Scientist: The target is an acyl carrier protein from Kitasatospora, or possibly one domain of it, and the binder is a nanobody.

Target sequence: MTDIASEQIPDVISQLVNLIAPTKKDRIGPDTKLVSELGYHSLAMVQMGLTLEDVFEFDGLPQERASALETVQEITDLVRELLDEGEGVLPTVDHLQSIVVPLGGDWPPAS

Starting nanobody: DVQLVESGGGLVQPGGSLRLSCAASESILGINVMAWYRQGPGEQRELVAVILAGGIKVYADSVKGRFTISRDNAKNMVYLLMSNLRPEDTAVYYCNRGVRPPWGQGTQVTVSS

Computed backbone of the complex, before any changes:
């Protein structure tokens, strides 16, 4: 059973963001904006929050914090902050795959 | 783990209505989000509707105005009332408290003349 390493968090977040995005982009970086560049609407923002809760096993991600996120990096920073505070856990590869595969993704991502 | 069992699907004509039910094995009173997903033939599973704590409801654009999500905490039930159904609504419908396994078996909705 292989755990996701903490240095892989940005890659995991980028994969999840792209998987959920209503508008796909070829490149997703830390400054990529969720709403204006990826088309995130209210339901997509809810789905992102639910996905983060399930992947990292957070116990109730506050919607006000989730709705305030504007960029991919801000998501990464929030996840790191919560994990540093002892909230949630880094997922195993199997756990991450169990979440992304039904949604049409993969881990690690196909080139 | 909360077990969720979907029911209420069936074959309906375009323009018809169905009410889907999701029975939970445990109290849903403390669950902040309940959701309905669907997966059409050869398609990815997609989020259709959510009901948040406090009763706020959010819908995919494709079903807004036609579908209504609700929950009955006393009965541990979540519902999806579907009206004015279209062939593109044909899918297996799933309820979930997030995106996490295990998924139930779902309930098939087929909209065909």
């Amino acid at each position: 059973m292989t755990d996701i390493a903490s240095e892989q968090i940005p890659d995991v977040i980028s994969q999840l963001v792209n998987l959920i995005a209503p508008t796909k982009k070829d490149r997703i970086g830390p400054d990529t904006k969720l709403v204006s560049e990826l088309g995130y609407h209210s339901l997509a923002m809810v789905q992102m929050g639910l996905t983060l809760e399930d992947v990292f096993e957070f116990d109730g991600l506050p919607q006000e914090r989730a709705s305030a996120l504007e960029t991919v990096q801000e998501i990464t920073d929030l996840v790191r902050e919560l994990l540093d505070e002892g909230e949630g856990v880094l997922p195993t590869v199997d756990h991450l795959q169990s979440i992304v595969v039904p949604l049409g993704g993969d881990w690690p991502p196909a080139s | 783990d909360v077990q969720l069992v979907e029911s209420g699907g069936g074959l309906v004509q375009p323009g018809g209505s169905l009410r889907l039910s999701c029975a939970a094995s445990e109290s849903i009173l403390g669950i902040n989000v309940m959701a309905w997903y669907r997966q059409g033939p050869g398609e990815q599973r997609e989020l259709v509707a959510v009901i948040l704590a406090g009763g706020i409801k959010v819908y995919a654009d494709s079903v807004k105005g036609r579908f209504t999500i609700s929950r009955d905490n006393a009965k541990n039930m979540v519902y999806l009332l579907m009206s004015n159904l279209r062939p593109e609504d044909t899918a297996v419908y799933y309820c979930n408290r997030g995106v996490r396994p295990p998924w139930g078996q779902g309930t098939q909705v087929t909209v065909s003349s």

How does this design sit on the target?

Colleague: Every structure and binding outcome here is a computer prediction, not a measurement. Numbering runs sequentially along each chain, without an antibody scheme. The nanobody lies across a mostly helical surface. Its Val33, Leu47, Val50 and Val58 cover the target's stretch from Ser42 to Leu50. In CDR3, Val99 touches target Thr51, Asp54 and Ile99, while Arg100 forms a salt bridge with Asp54. Framework residues Gln44 and Arg45 reach the target's Pro102, Leu103 and Gly104.

Scientist: The first trial is Val99→Thr, in the binder's CDR3. What happens?

Colleague: It is predicted to bind better and becomes the best design so far. Valine rests against target Thr51, Asp54 and Ile99, with a backbone hydrogen bond to Asp54. Threonine keeps that bond and the Thr51 contact, trades Ile99 for Leu50, and adds a side-chain hydrogen bond to Asp54. The gain probably comes from placing a hydroxyl beside the carboxylate while preserving valine's branched shape.

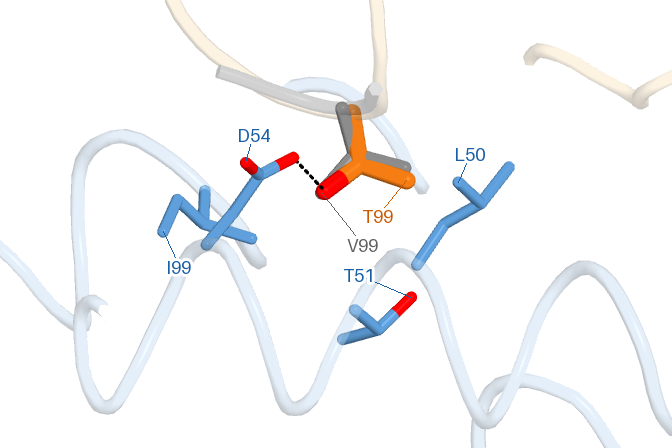
Val99→Thr near target Leu50, Thr51, Asp54 and Ile99, with the old side chain gray, the new one orange and target residues blue. In every panel, a dashed line is a polar contact in that particular model; the text counts only contacts that most of the models share.

Scientist: With Thr99 in place, what about Asn32→Pro in CDR1?

Colleague: That comes out far behind in the prediction. Neither residue touches the target consistently, yet binder Gln44 loses target Gly104, and binder Thr99 loses target Thr51. Proline restricts the backbone, so it may distort the loop and shift the whole fit.

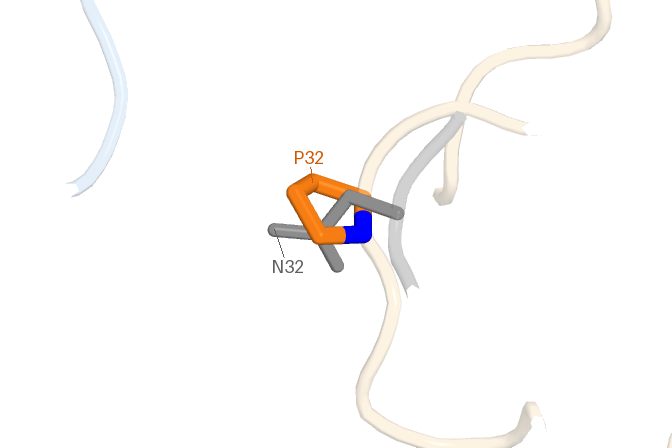
Asn32→Pro, with no target residue close enough to be drawn.

Scientist: And Arg100→Gln, in CDR3?

Colleague: It is expected to be a much weaker binder. In the best design so far, arginine lies against target Asp54. With glutamine, the prediction cannot place the nanobody reliably, so there are no new contacts to interpret. A shorter side chain ending in a polar amide may be a poor match for this spot.

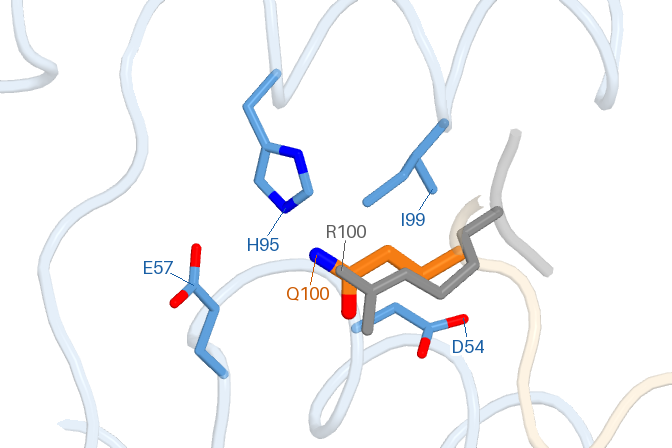
Arg100→Gln beside target Asp54, Glu57, His95 and Ile99.

Scientist: How does the binder fare with Thr99→Asn?

Colleague: The mutation is predicted to be very damaging. Threonine touches target Leu50 and Thr51 and hydrogen-bonds to Asp54, whereas asparagine gives no dependable arrangement of the complex. It can donate hydrogen bonds too, so I infer that threonine's shape and the exact reach of its hydroxyl matter.

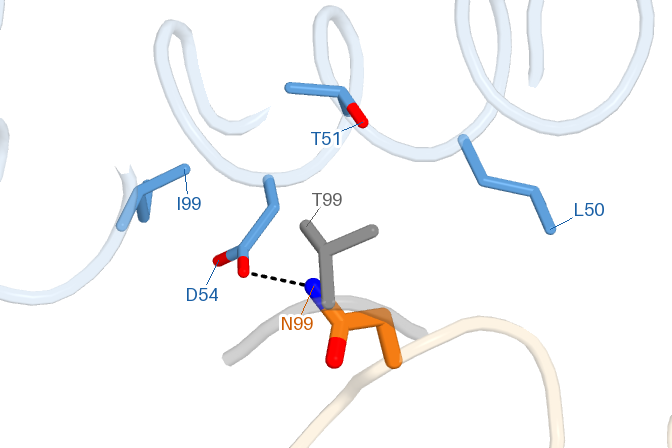
Thr99→Asn among target Leu50, Thr51, Asp54 and Ile99.

Scientist: What does Val50→Thr do in CDR2?

Colleague: It makes a far poorer predicted binder. Valine nestles against target Leu43 and Val46, and with threonine the binding position becomes uncertain. The same swap helps at binder position 99, next to an aspartate. Here the neighbours are hydrocarbons, so the hydroxyl would probably give up water without finding a partner.

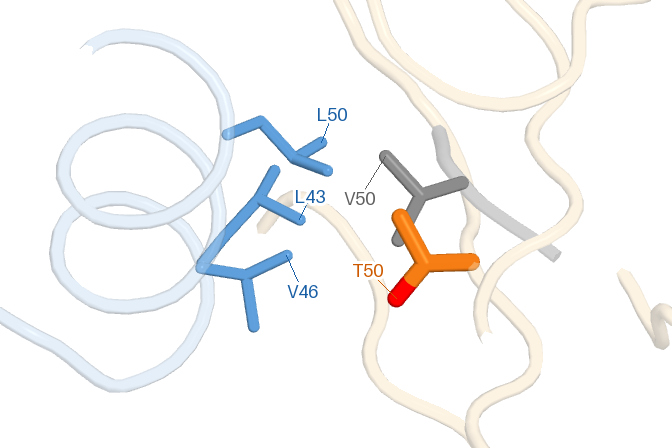
Val50→Thr facing target Leu43, Val46 and Leu50.

Scientist: Also in CDR2, how about Val58→Leu?

Colleague: That is predicted to be tolerated, with about the same outcome, so Val58 stays. Valine contacts target Ser42 and Leu43, while leucine keeps only Ser42. The position seems able to hold a larger nonpolar side chain without profiting from it.

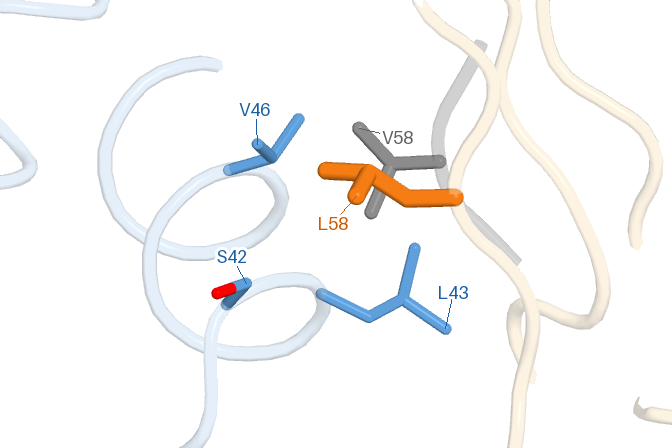
Val58→Leu near target Ser42, Leu43 and Val46.

Scientist: And its neighbour, with Tyr59→Phe?

Colleague: The prediction comes out about level, and Tyr59 is kept. Either ring only grazes target Leu43, which suggests that the tyrosine hydroxyl contributes little to the interface.

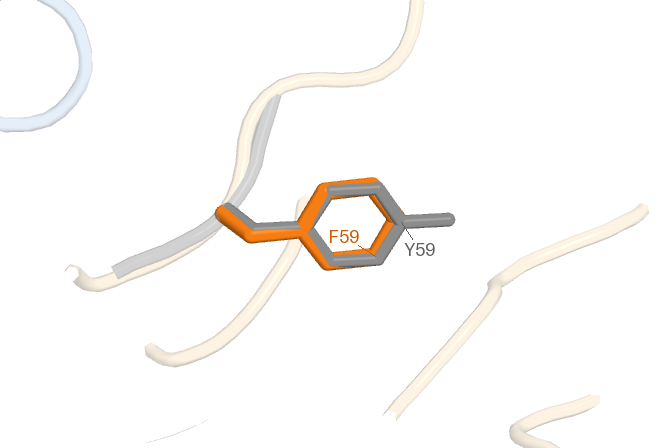
Tyr59→Phe, with no target residue near enough to appear.

Scientist: What happens with Arg100→Leu in CDR3?

Colleague: This comes out ahead in the prediction, and the best design so far now carries Thr99 and Leu100. Leucine keeps arginine's contact with target Asp54 and adds target Ile99. The binder's framework residues Tyr37, Arg45 and Trp103 also gain contact with target Leu103, although binder Thr99 loses target Leu50. A positive charge is evidently not required here. Leucine's nonpolar contact with Ile99 may help seat the framework against the target.

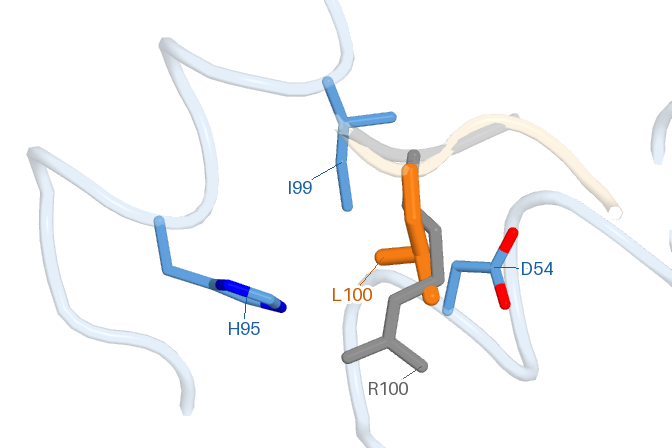
Arg100→Leu beside target Asp54, His95 and Ile99.

Scientist: On that design, what about Val33→Met in CDR1?

Colleague: It is predicted to bind worse. Methionine touches target Leu50 just as valine does, but binder Val50 loses its contact with target Val46. The longer side chain finds no new partner, and may disturb the neighbouring fit with nothing to compensate.

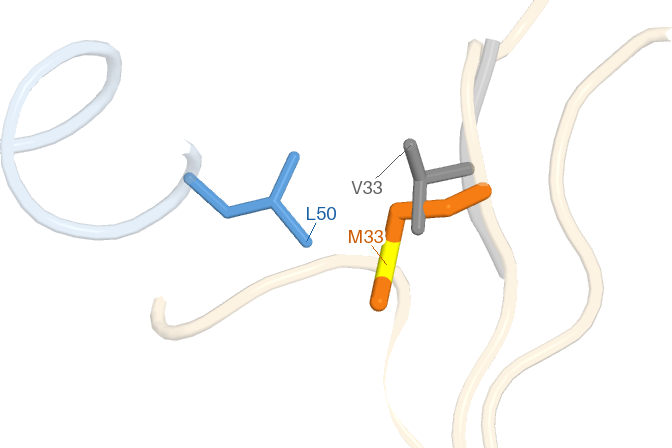
Val33→Met next to target Leu50.

Scientist: How does Leu100→Phe do in the binder?

Colleague: It falls far behind in the prediction. Leucine fits against target Asp54 and Ile99, but the phenylalanine variant has no trustworthy placement. Both residues are hydrophobic, so the likely difficulty is the size and rigidity of the ring.

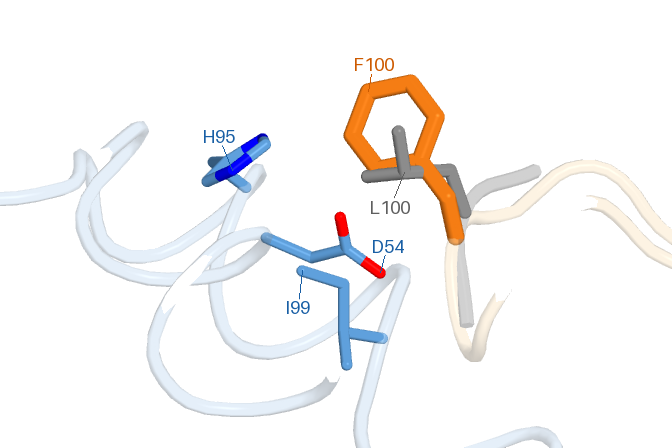
Leu100→Phe, with the variant laid onto the earlier design's pose, near target Asp54, His95 and Ile99.

Scientist: And Leu100→Asp?

Colleague: A much weaker binder is expected. In place of leucine's contacts with target Asp54 and Ile99, there is no well-defined complex. Aspartate would put a negative charge beside Asp54 and remove the nonpolar surface facing Ile99, and either could explain the result.

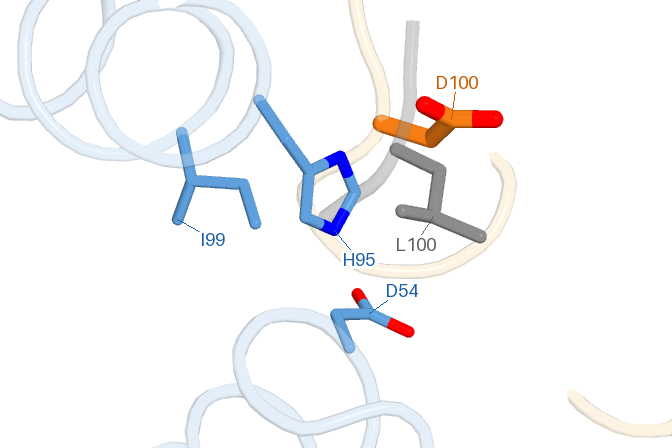
Leu100→Asp close to target Asp54, His95 and Ile99.

Scientist: What about Val50→Ser in CDR2?

Colleague: It is predicted to bind far worse. Valine's contacts with target Leu43 and Val46 give way to an unresolved binding position. Serine is both smaller and more polar. Since threonine does badly too despite matching valine's size, polarity looks like the shared problem.

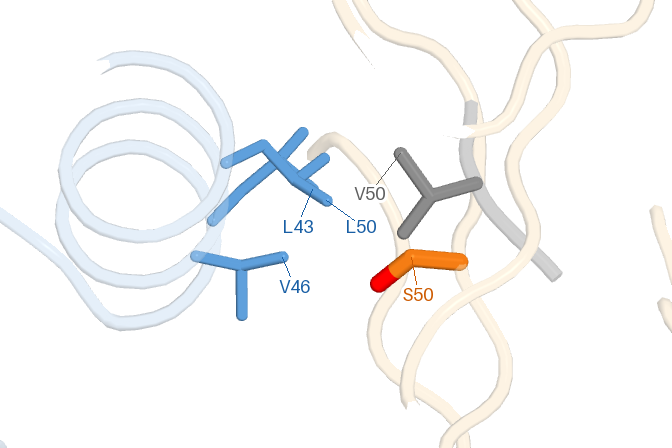
Val50→Ser opposite target Leu43, Val46 and Leu50.

Scientist: What if Thr99→Val restores the binder's original residue, now alongside Leu100?

Colleague: The reversal is predicted to be severely damaging. Threonine touches target Thr51 and hydrogen-bonds to Asp54 through both backbone and side chain. With valine, the prediction no longer settles on a complex. Valine is workable in the starting design, where Arg100 also engages Asp54, so the hydroxyl may matter more once that arginine is gone.

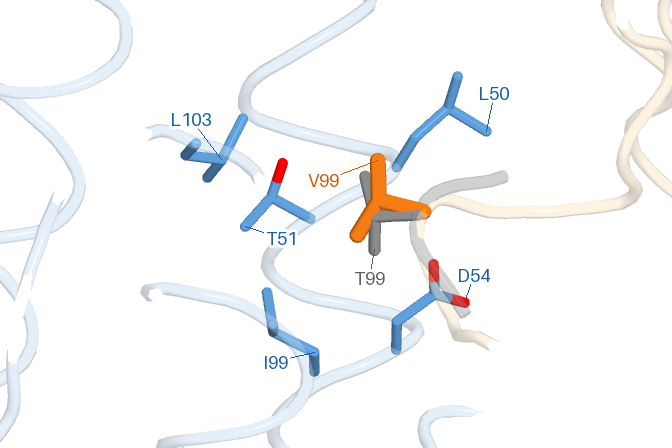
Thr99→Val among target Leu50, Thr51, Asp54, Ile99 and Leu103.

Scientist: How does Val33→Lys in CDR1 turn out?

Colleague: It is expected to be a much stronger binder, and Lys33 joins Thr99 and Leu100 in the best design so far. Lysine keeps valine's contact with target Leu50 and adds salt bridges to target Glu53 and Asp54. Its carbon chain can lie along the leucine while its charged tip reaches the acids. Methionine is long too, so charge is probably what makes the difference. CDR2 also shifts: binder Val50 loses target Leu43 and Val46, while binder Val58 trades target Ser42 for Val46.

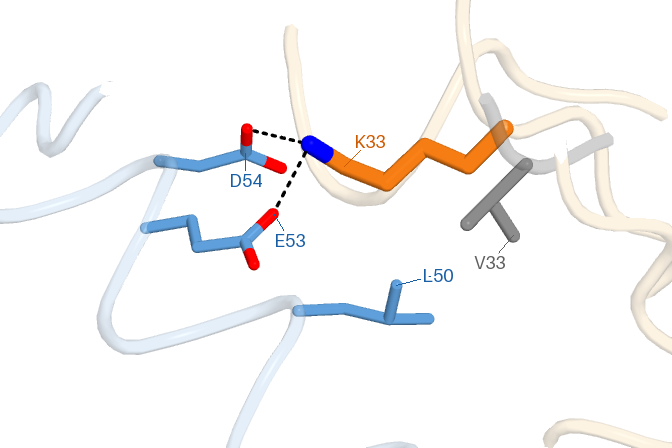
Val33→Lys with target Leu50, Glu53 and Asp54.

Scientist: With Lys33 present, what does Leu100→Tyr do?

Colleague: That gives a far poorer predicted binder. Leucine still touches target Asp54 and Ile99 in this design, while tyrosine leaves the nanobody's placement in doubt. Its hydroxyl could in principle bond to an acid, but the ring is probably too bulky here.

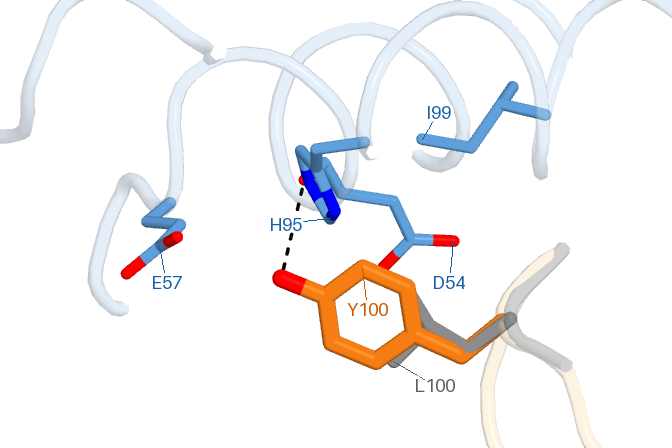
Leu100→Tyr near target Asp54, Glu57, His95 and Ile99.

Scientist: And Leu100→Phe on this same design?

Colleague: Again it is predicted to bind much worse, with no reliable complex to replace leucine's fit against target Asp54 and Ile99. Phenylalanine fares badly with or without Lys33, and it lacks tyrosine's hydroxyl, which points to the aromatic ring itself.

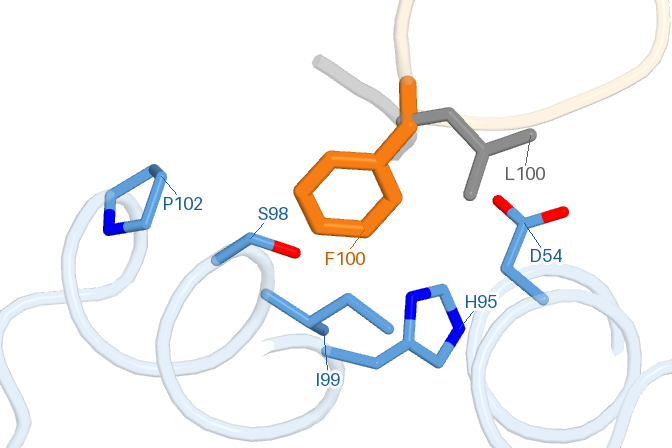
Leu100→Phe beside target Asp54, His95, Ser98, Ile99 and Pro102.

Scientist: What about Arg97→Lys in CDR3?

Colleague: It comes out behind in the prediction, so Arg97 stays. Arginine only brushes target Asp54, and lysine makes no consistent contact. Both are positive, and so small a change in contacts does not really explain the drop.

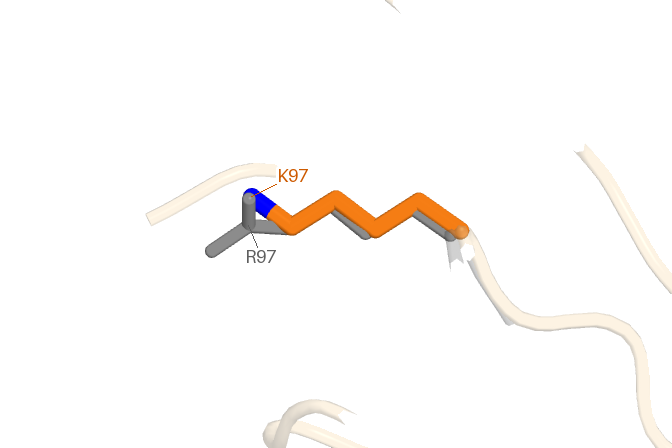
Arg97→Lys, with no target residue within drawing range.

Scientist: Which design is best overall?

Colleague: The one combining Val33→Lys, Val99→Thr and Arg100→Leu. It is predicted to bind far better than the starting nanobody, and its interface is modelled with confidence.

Final nanobody: DVQLVESGGGLVQPGGSLRLSCAASESILGINKMAWYRQGPGEQRELVAVILAGGIKVYADSVKGRFTISRDNAKNMVYLLMSNLRPEDTAVYYCNRGTLPPWGQGTQVTVSS

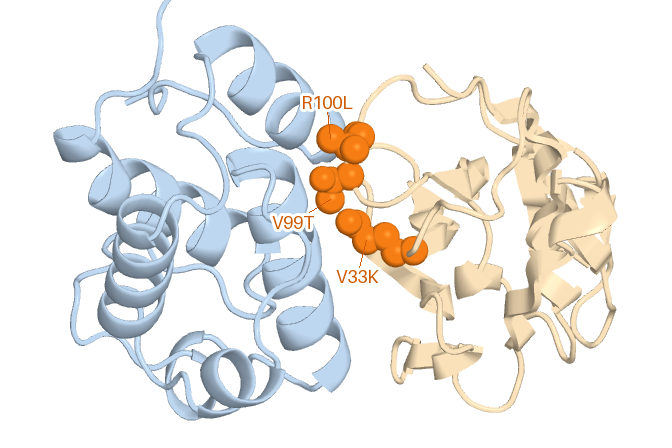
The whole final complex, with the target pale blue, the binder pale orange and the side chains that differ from the start as orange spheres.

Scientist: So what does this target want from a binder?

Colleague: The predictions favor a binder organized around the target's Asp54. At binder position 33, they favor lysine, which spans target Leu50 to pair with Glu53 and Asp54. Position 99 does best with threonine, small and branched, touching target Thr51 and hydrogen-bonding to Asp54. Position 100 does best with leucine, a medium-sized aliphatic residue between target Asp54 and Ile99.

Mostly nonpolar contacts flank that centre. On one side, binder Leu47 and Val58 cover target Leu43, Val46 and Gln47. On the other, binder Pro101 meets target Ser98, binder Tyr37 and Trp103 lie against target Leu103, and binder Gln44 hydrogen-bonds to that leucine's backbone.

The conservative changes at binder positions 58 and 59 make little predicted difference. The predictions disfavor proline at 32, methionine at 33, lysine at 97, asparagine or a return to valine at 99, and aromatic rings, aspartate or glutamine at 100. They also favor keeping position 50 nonpolar, though that evidence comes from designs without Lys33, where Val50 still touches the target.